# Covering a helical face of an Hpt domain

The surface this binder covers is built almost entirely from helices. It has an aromatic, greasy middle, a cluster of arginines at one end, and a lysine beside small polar residues at the other. It belongs to an Hpt domain-containing protein from a Flavobacteriales bacterium. Hpt domains are known for relaying phosphoryl groups through a histidine.

The binder is a 92-residue minibinder that lays two helices on this face. Both the structures and the verdicts on binding come from computation, not from measurement at the bench.

Target sequence: MMEPALTDLDYLERFCKGDRTRMERYISMYLQGAPDLFAKLTEALAANDGDALAISAHSLRPQVNYMGAQRLFDMLTALEQRARAEGAAACTGMVHEVLELNGNVMAELLARPGHSS

Starting binder sequence: SEEEIERLEDEAMEAMKNIQKKLSKAGGNTDELRAELSDKWEEFMQVLAIAENDPSVSDETIIKELKKLLKKLKKLSKKVSVFAAAVAAASQ

In the starting model, the binder's helix 1 brings acids to the target's arginines: E6, E9 and D10 all pair with R22, and D10 also reaches R25. M13 packs on the target's Y26 and Y66. On helix 2, binder W41 and M45 cover P62, Q63 and Y66, L48 meets F15, and E52 pairs with R14. One awkward spot is binder R34, which sits near the target's K40, positive beside positive.

Each variant below is compared with the baseline, meaning the best design so far.

## Helix 2, from K40 down to F15

The edits R34M and F44Y, both on helix 2, are together predicted to compromise affinity for the target. In the baseline, R34 hydrogen-bonds to S56 despite its proximity to K40, and F44 lightly touches F15. The variant gives no reliable modelled contacts, so the cause stays open. One plausible factor is that methionine cannot replace the arginine's hydrogen bond. The baseline stays.

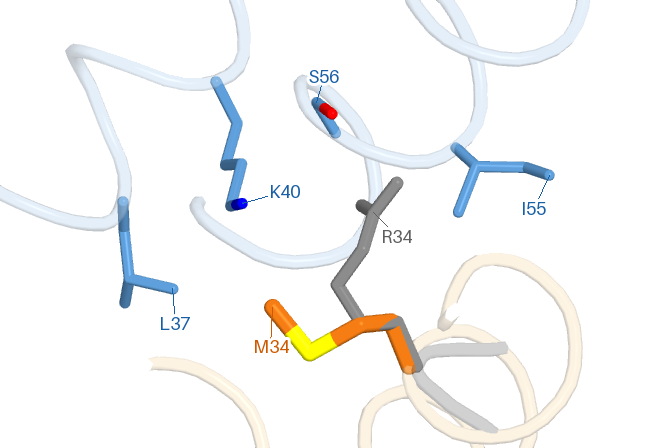
R34M, with the old side chain in gray, the new one in orange and target residues L37, K40, I55 and S56 in blue, laid onto the earlier design's pose. In every panel, a dashed line is a polar contact in that particular model; the discussion ignores those that don't recur across predictions.

Per the model, binding after W41M and L48F, relative to the baseline, moves sharply upward. W41 packs on P62 and Q63; M41 instead packs on M29, Q63 and Y66, and its backbone hydrogen-bonds to Y66. Farther along helix 2, L48 touches only F15, while F48 spreads over Y11, R14 and F15. S38 also gains packing on P62. The aromatic ring at 48 probably suits its aromatic neighbors, though the two edits are not separated. This variant becomes the baseline.

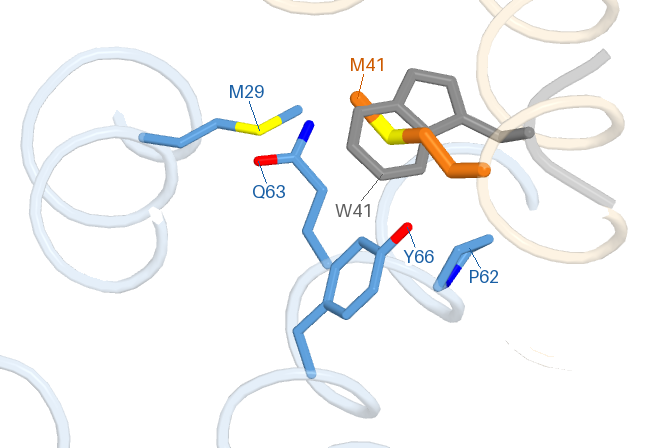
W41M beside target residues M29, P62, Q63 and Y66.

## The middle: M29, Q63 and Y66

If Q20N and M41F go ahead, the baseline is predicted to be by far the better binder of the target. Q20, on helix 1, packs on G33 and hydrogen-bonds to Q63; N20 packs on L37 instead. On helix 2, F41 keeps Q63 and picks up P62 but loses M29, Y66 and the backbone hydrogen bond. D10 gains a hydrogen bond to Y26, while S38 loses P62 and F44 loses Y26. Asparagine's shorter side chain may be part of the problem. The baseline is unchanged.

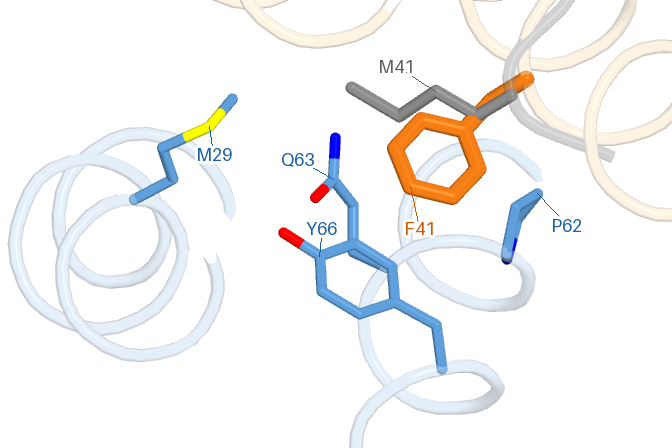
M41F beside target residues M29, P62, Q63 and Y66.

Relative to the baseline, M13E with M41W is predicted to make the interaction with the target much weaker. M13, on helix 1, packs on Y26 and M29, and M41 holds its contacts with M29, Q63 and Y66. Neither replacement has a dependable modelled position, so new contacts cannot be compared with old. A likely difficulty is the charge that glutamate brings next to greasy M29. Neither edit is kept.

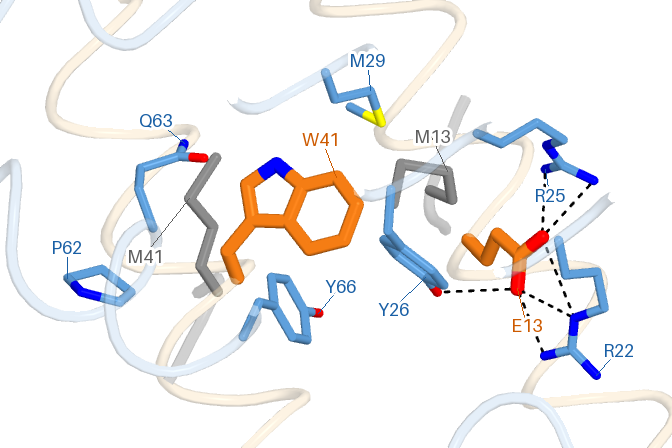
M41W and M13E beside target residues R22, R25, Y26, M29, P62, Q63 and Y66.

## The two charged ends: R14 and K40

Set against the baseline, E2Q plus E52K comes out far worse in the prediction. Residue 2, near the start of helix 1, grazes K17 before and after. At the far end of helix 2, E52 packs on R14 and forms a salt bridge with it, whereas K52 packs on Y11 and puts a second positive charge near R14. That repulsion is the likeliest reason. M41 gains P62 and F44 gains Y66, but Q20 loses G33 and S38 loses P62. The baseline stands.

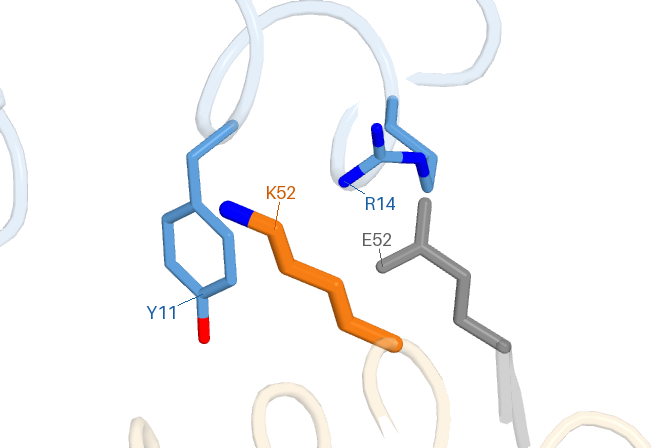
E52K beside target residues Y11 and R14.

Here T30E and A35F are examined. Binding to the target is predicted to be diminished by them. T30, in the loop before helix 2, only brushes K40, and E30 turns that into a salt bridge. On helix 2, A35's backbone hydrogen-bonds to S59; F35 packs on I55 and H58, and that hydrogen bond is gone. Phenylalanine's bulk may be what costs the backbone contact, and the new salt bridge does not make up for the overall loss. The variant is set aside.

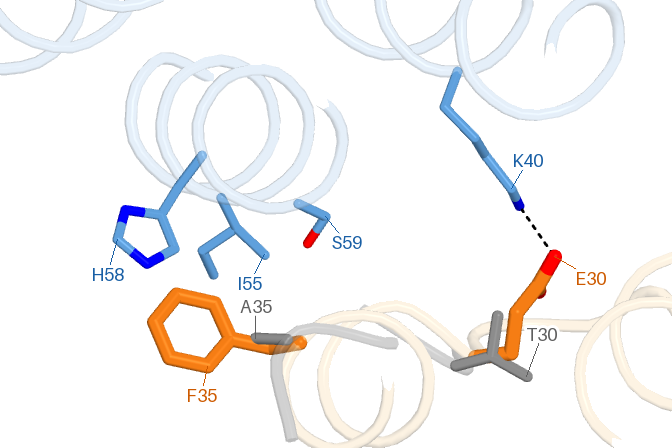
A35F and T30E beside target residues K40, I55, H58 and S59.

The edits S38L and F48L are together predicted to compromise affinity for the target severely. Both sit on helix 2: S38 packs on S59 and P62, and F48 covers Y11, R14 and F15. The model does not place either leucine with any confidence, so the contacts cannot settle the matter. Leucine does give up serine's polarity at 38 and the aromatic ring at 48, which may both count. The baseline remains.

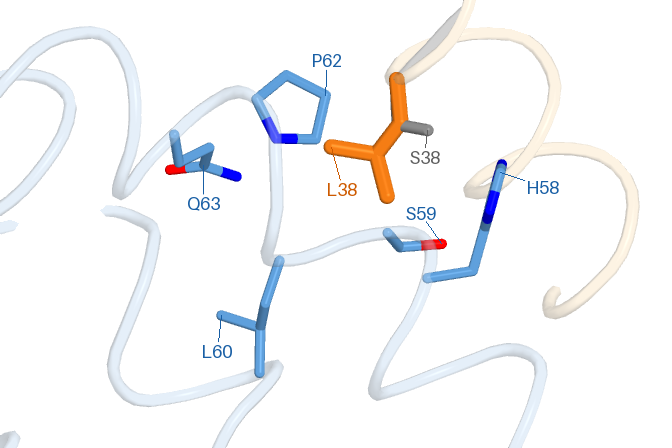
S38L beside target residues H58, S59, L60, P62 and Q63, laid onto the earlier design's pose.

## Around D36, L37 and K40

Per the model, binding after E2A and R34Y, relative to the baseline, moves sharply upward. On helix 1, A2 gives up only a faint touch on K17. On helix 2, R34 packs on L37 and K40 with its charge close to the lysine's; Y34 keeps both packing contacts and adds a hydrogen bond to D36. Removing the clash of like charges is a reasonable explanation. Elsewhere, Q20 now packs on M29 and hydrogen-bonds to its backbone, and E42 packs on P62. Both edits are carried forward in a new baseline.

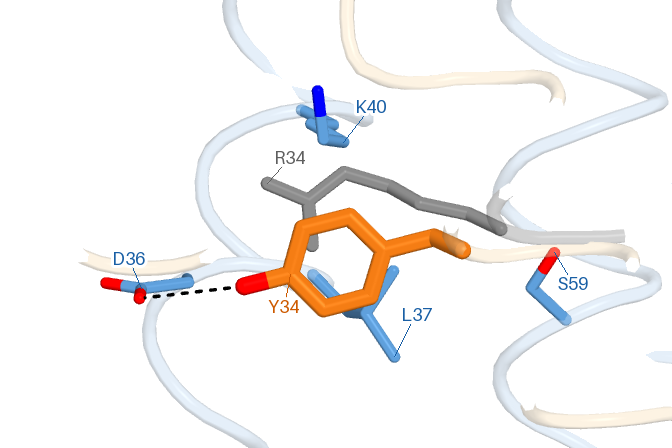
R34Y beside target residues D36, L37, K40 and S59.

If D31P and Y34R go ahead, the baseline is predicted to be by far the better binder of the target. D31, early in helix 2, has a salt bridge with K40; P31 packs on I55 instead. R34 keeps its packing on K40 but loses L37 and the hydrogen bond to D36. Both edits leave K40's positive charge worse matched, a probable cause. Q20 gains a hydrogen bond to Q63 but loses its contacts with M29 and G33. The baseline holds.

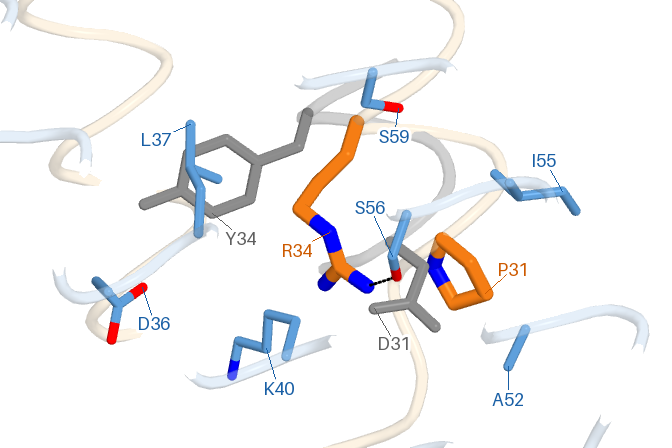
Y34R and D31P beside target residues D36, L37, K40, A52, I55, S56 and S59.

## Helix 1 against Y26 and M29

Relative to the baseline, M13L with K17Q is predicted to make the interaction with the target stronger. L13 packs on R25 and Y26 just as M13 does. One turn on, binder K17 barely reaches M29, while Q17 packs on it. An uncharged side chain may sit more easily beside methionine. M16 also gains M29 and M45 gains F15, while F44 loses Y26. This variant is the new baseline.

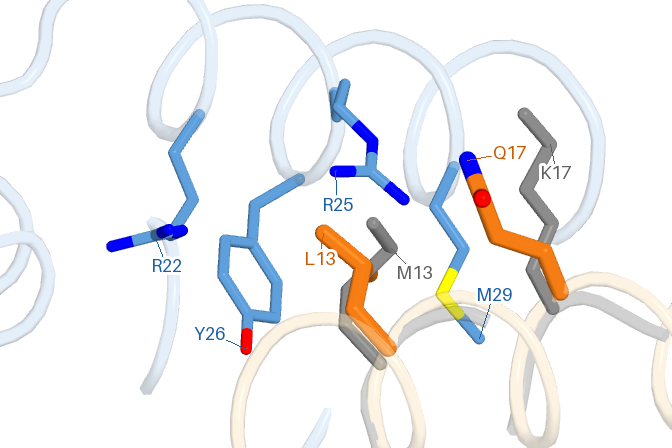
M13L and K17Q beside target residues R22, R25, Y26 and M29.

Set against the baseline, E14V plus M16A comes out far worse in the prediction. Both are on helix 1. E14 has a slight contact with R25 that V14 lacks, and M16's packing on M29 fades to a light touch with A16. Alanine is probably too small to cover that spot. New contacts, D39 hydrogen-bonding to H58 and M45 packing on N65, do not offset the loss. The baseline stays.

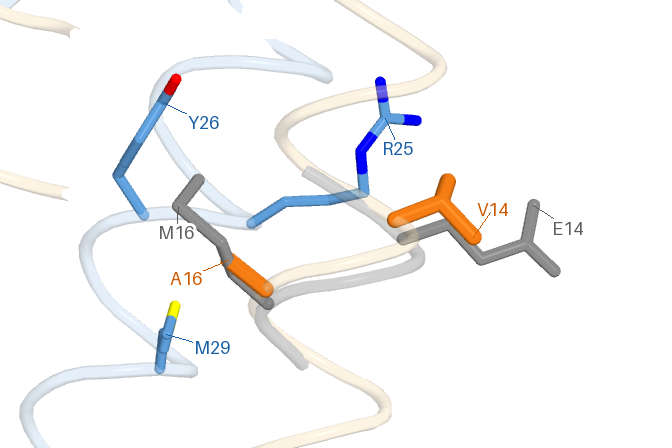
M16A and E14V beside target residues R25, Y26 and M29.

## Helix 2 beside S59 and H58

Here Y34R and S38L are examined. Binding to the target is predicted to be strongly diminished by them. Y34 has its hydrogen bond to D36 and its packing on L37 and K40. S38 now hydrogen-bonds to Q63 and to the backbone of S59, and packs on S59 and P62. The variant's own contacts are too uncertain to read, but leucine cannot make a side-chain hydrogen bond, so those of S38 would have to go. Neither edit is adopted.

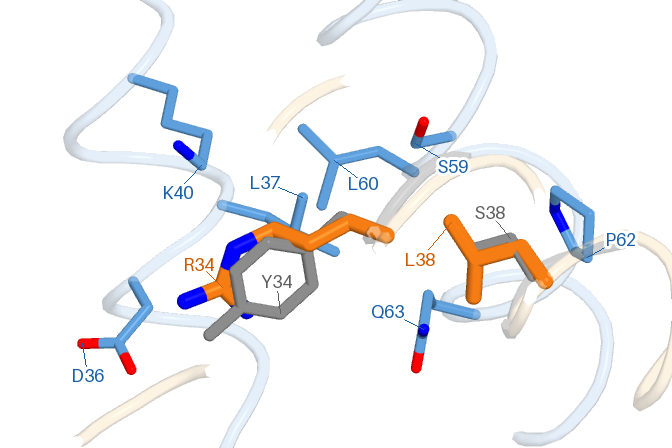
S38L and Y34R beside target residues D36, L37, K40, S59, L60, P62 and Q63, laid onto the earlier design's pose.

The edits Y34Q and D39Y are together predicted to compromise affinity for the target. Q34 still packs on L37 but loses K40 and the hydrogen bond to D36. D39, also on helix 2, merely grazes H58, whereas Y39 packs on it and hydrogen-bonds to it. F44 gains Y26 and Q20 loses G33. Without tyrosine's ring, glutamine probably covers too little here. The baseline is kept.

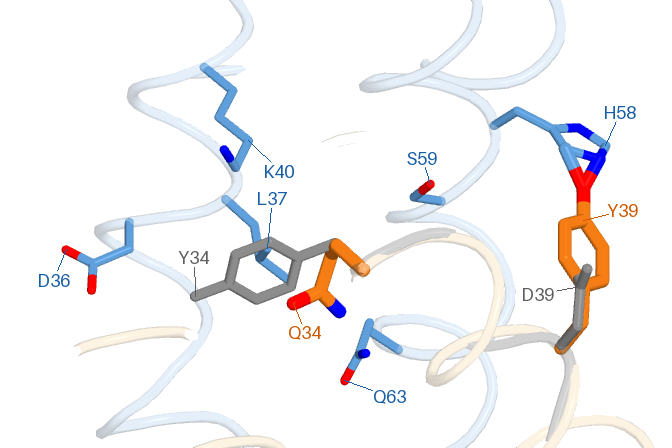
Y34Q and D39Y beside target residues D36, L37, K40, H58, S59 and Q63.

## From I55 across to Y11

Per the model, binding after A35I and E42P, relative to the baseline, moves sharply downward. I35 packs on I55, but the backbone hydrogen bond from A35 to S59 is lost. Residue 42 packs on P62 either way; proline, though, fits poorly within a helix, which may disturb more than its own contact. On helix 1, E9 swaps its salt bridge with K17 for a hydrogen bond to Y26, D10 trades its salt bridge with R22 for packing on R25, L13 loses R25, and Q20 gains a hydrogen bond to the backbone of G33. The baseline stands.

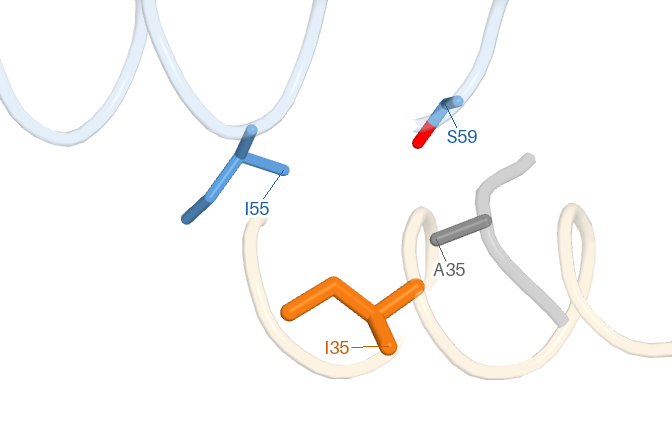
A35I beside target residues I55 and S59.

If E6D and M45L go ahead, the baseline is predicted to be matched as a binder of the target. On helix 1, D6 keeps E6's salt bridge with R22 and is no longer close to the acid D19. On helix 2, L45 packs on Y11, F15 and Y66 exactly as M45 does. Each swap preserves the character of the side chain, which fits the flat result. Small gains by L13, M16 and D39 change little. With no clear advantage, the variant is not carried forward.

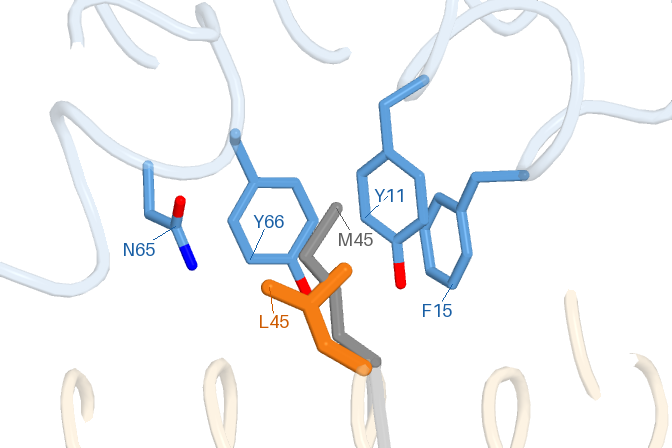
M45L beside target residues Y11, F15, N65 and Y66.

## E9 and its surroundings

Relative to the baseline, E9S with L13F is predicted to make the interaction with the target much weaker. Both are on helix 1. E9's salt bridge with K17 disappears, as serine carries no charge. F13 holds R25 and Y26 and adds M29, but M16 loses M29, Y34 loses its hydrogen bond to D36, and S38 loses the one to Q63. F44 gains Y26. The larger ring at 13 may be crowding its neighbors. The baseline remains.

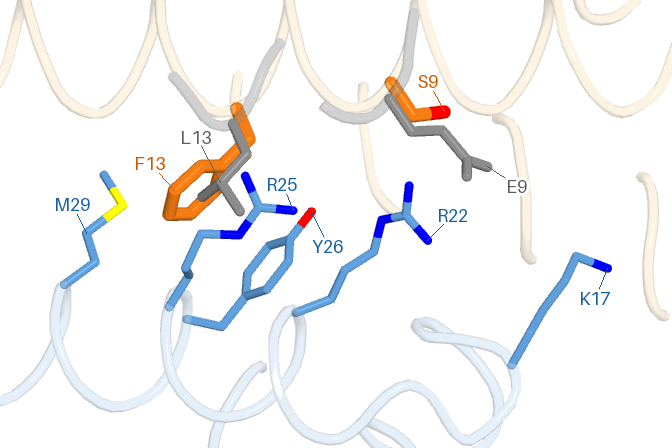
L13F and E9S beside target residues K17, R22, R25, Y26 and M29.

Set against the baseline, E9R plus F44L comes out worse in the prediction. R9 hydrogen-bonds to the backbone of F15, but its positive charge now lies near K17 and R22, a likely penalty. On helix 2, L44 keeps F15 and adds Y26. Meanwhile M45 loses F15, and F48 loses Y11 and R14. The baseline is unchanged.

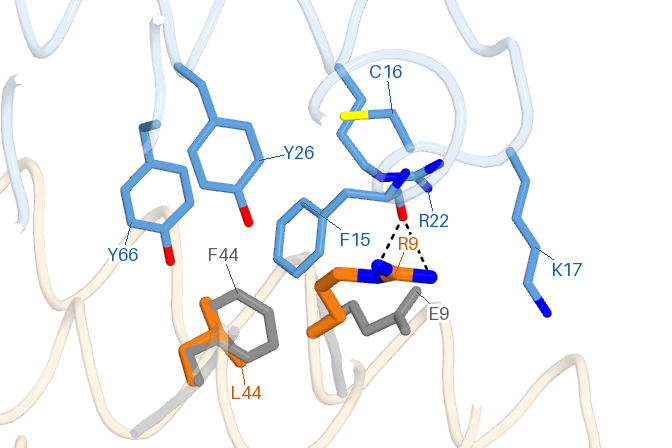
E9R and F44L beside target residues F15, C16, K17, R22, Y26 and Y66.

## The final complex

The best design overall is the one completed by M13L and K17Q. It differs from the start by E2A, M13L, K17Q, R34Y, W41M and L48F, and is predicted to bind far better than the starting design.

Final binder sequence: SAEEIERLEDEALEAMQNIQKKLSKAGGNTDELYAELSDKMEEFMQVFAIAENDPSVSDETIIKELKKLLKKLKKLSKKVSVFAAAVAAASQ

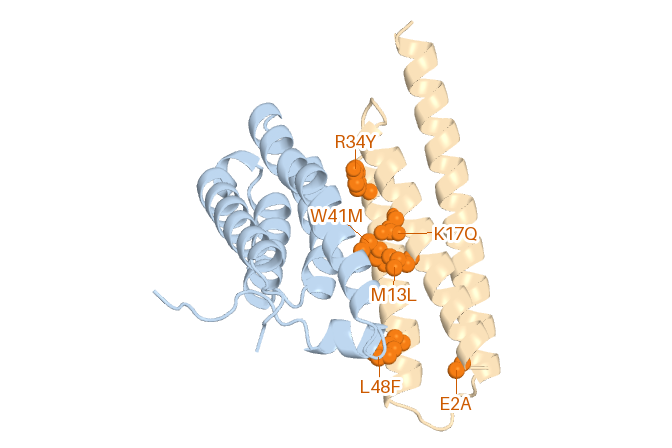
The whole final complex, with the target in pale blue, the binder in pale orange and the side chains that differ from the start as orange spheres.

## What this target wants from a binder

Every variant here pairs two edits, so these lessons are what the predictions favor, not proven effects of single residues.

On helix 1, they favor acids at 6, 9 and 10, facing R22, R25 and K17. Aspartate serves as well as glutamate at 6, while serine or arginine at 9 appears only in weaker variants. Position 13 suits a medium-sized greasy residue, leucine or methionine, rather than glutamate or phenylalanine. M16, Q17 and Q20 surround M29; trimming 16 to alanine or 20 to asparagine goes with large predicted losses.

On helix 2, tyrosine is the favored residue at 34, where it meets D36, L37 and K40; arginine, glutamine and methionine all fare worse in their pairings. D31 supplies the negative charge K40 calls for. Position 35 is best left as alanine and 38 as serine, close to S59. Methionine is preferred to tryptophan or phenylalanine at 41, and either methionine or leucine seems fine at 45. Phenylalanine at 48 covers Y11, R14 and F15, and an acid at 52 answers R14.

What to avoid follows from this: positive charge facing the target's arginines and lysines, bulk at 35, a greasy side chain at 38, and proline within helix 2.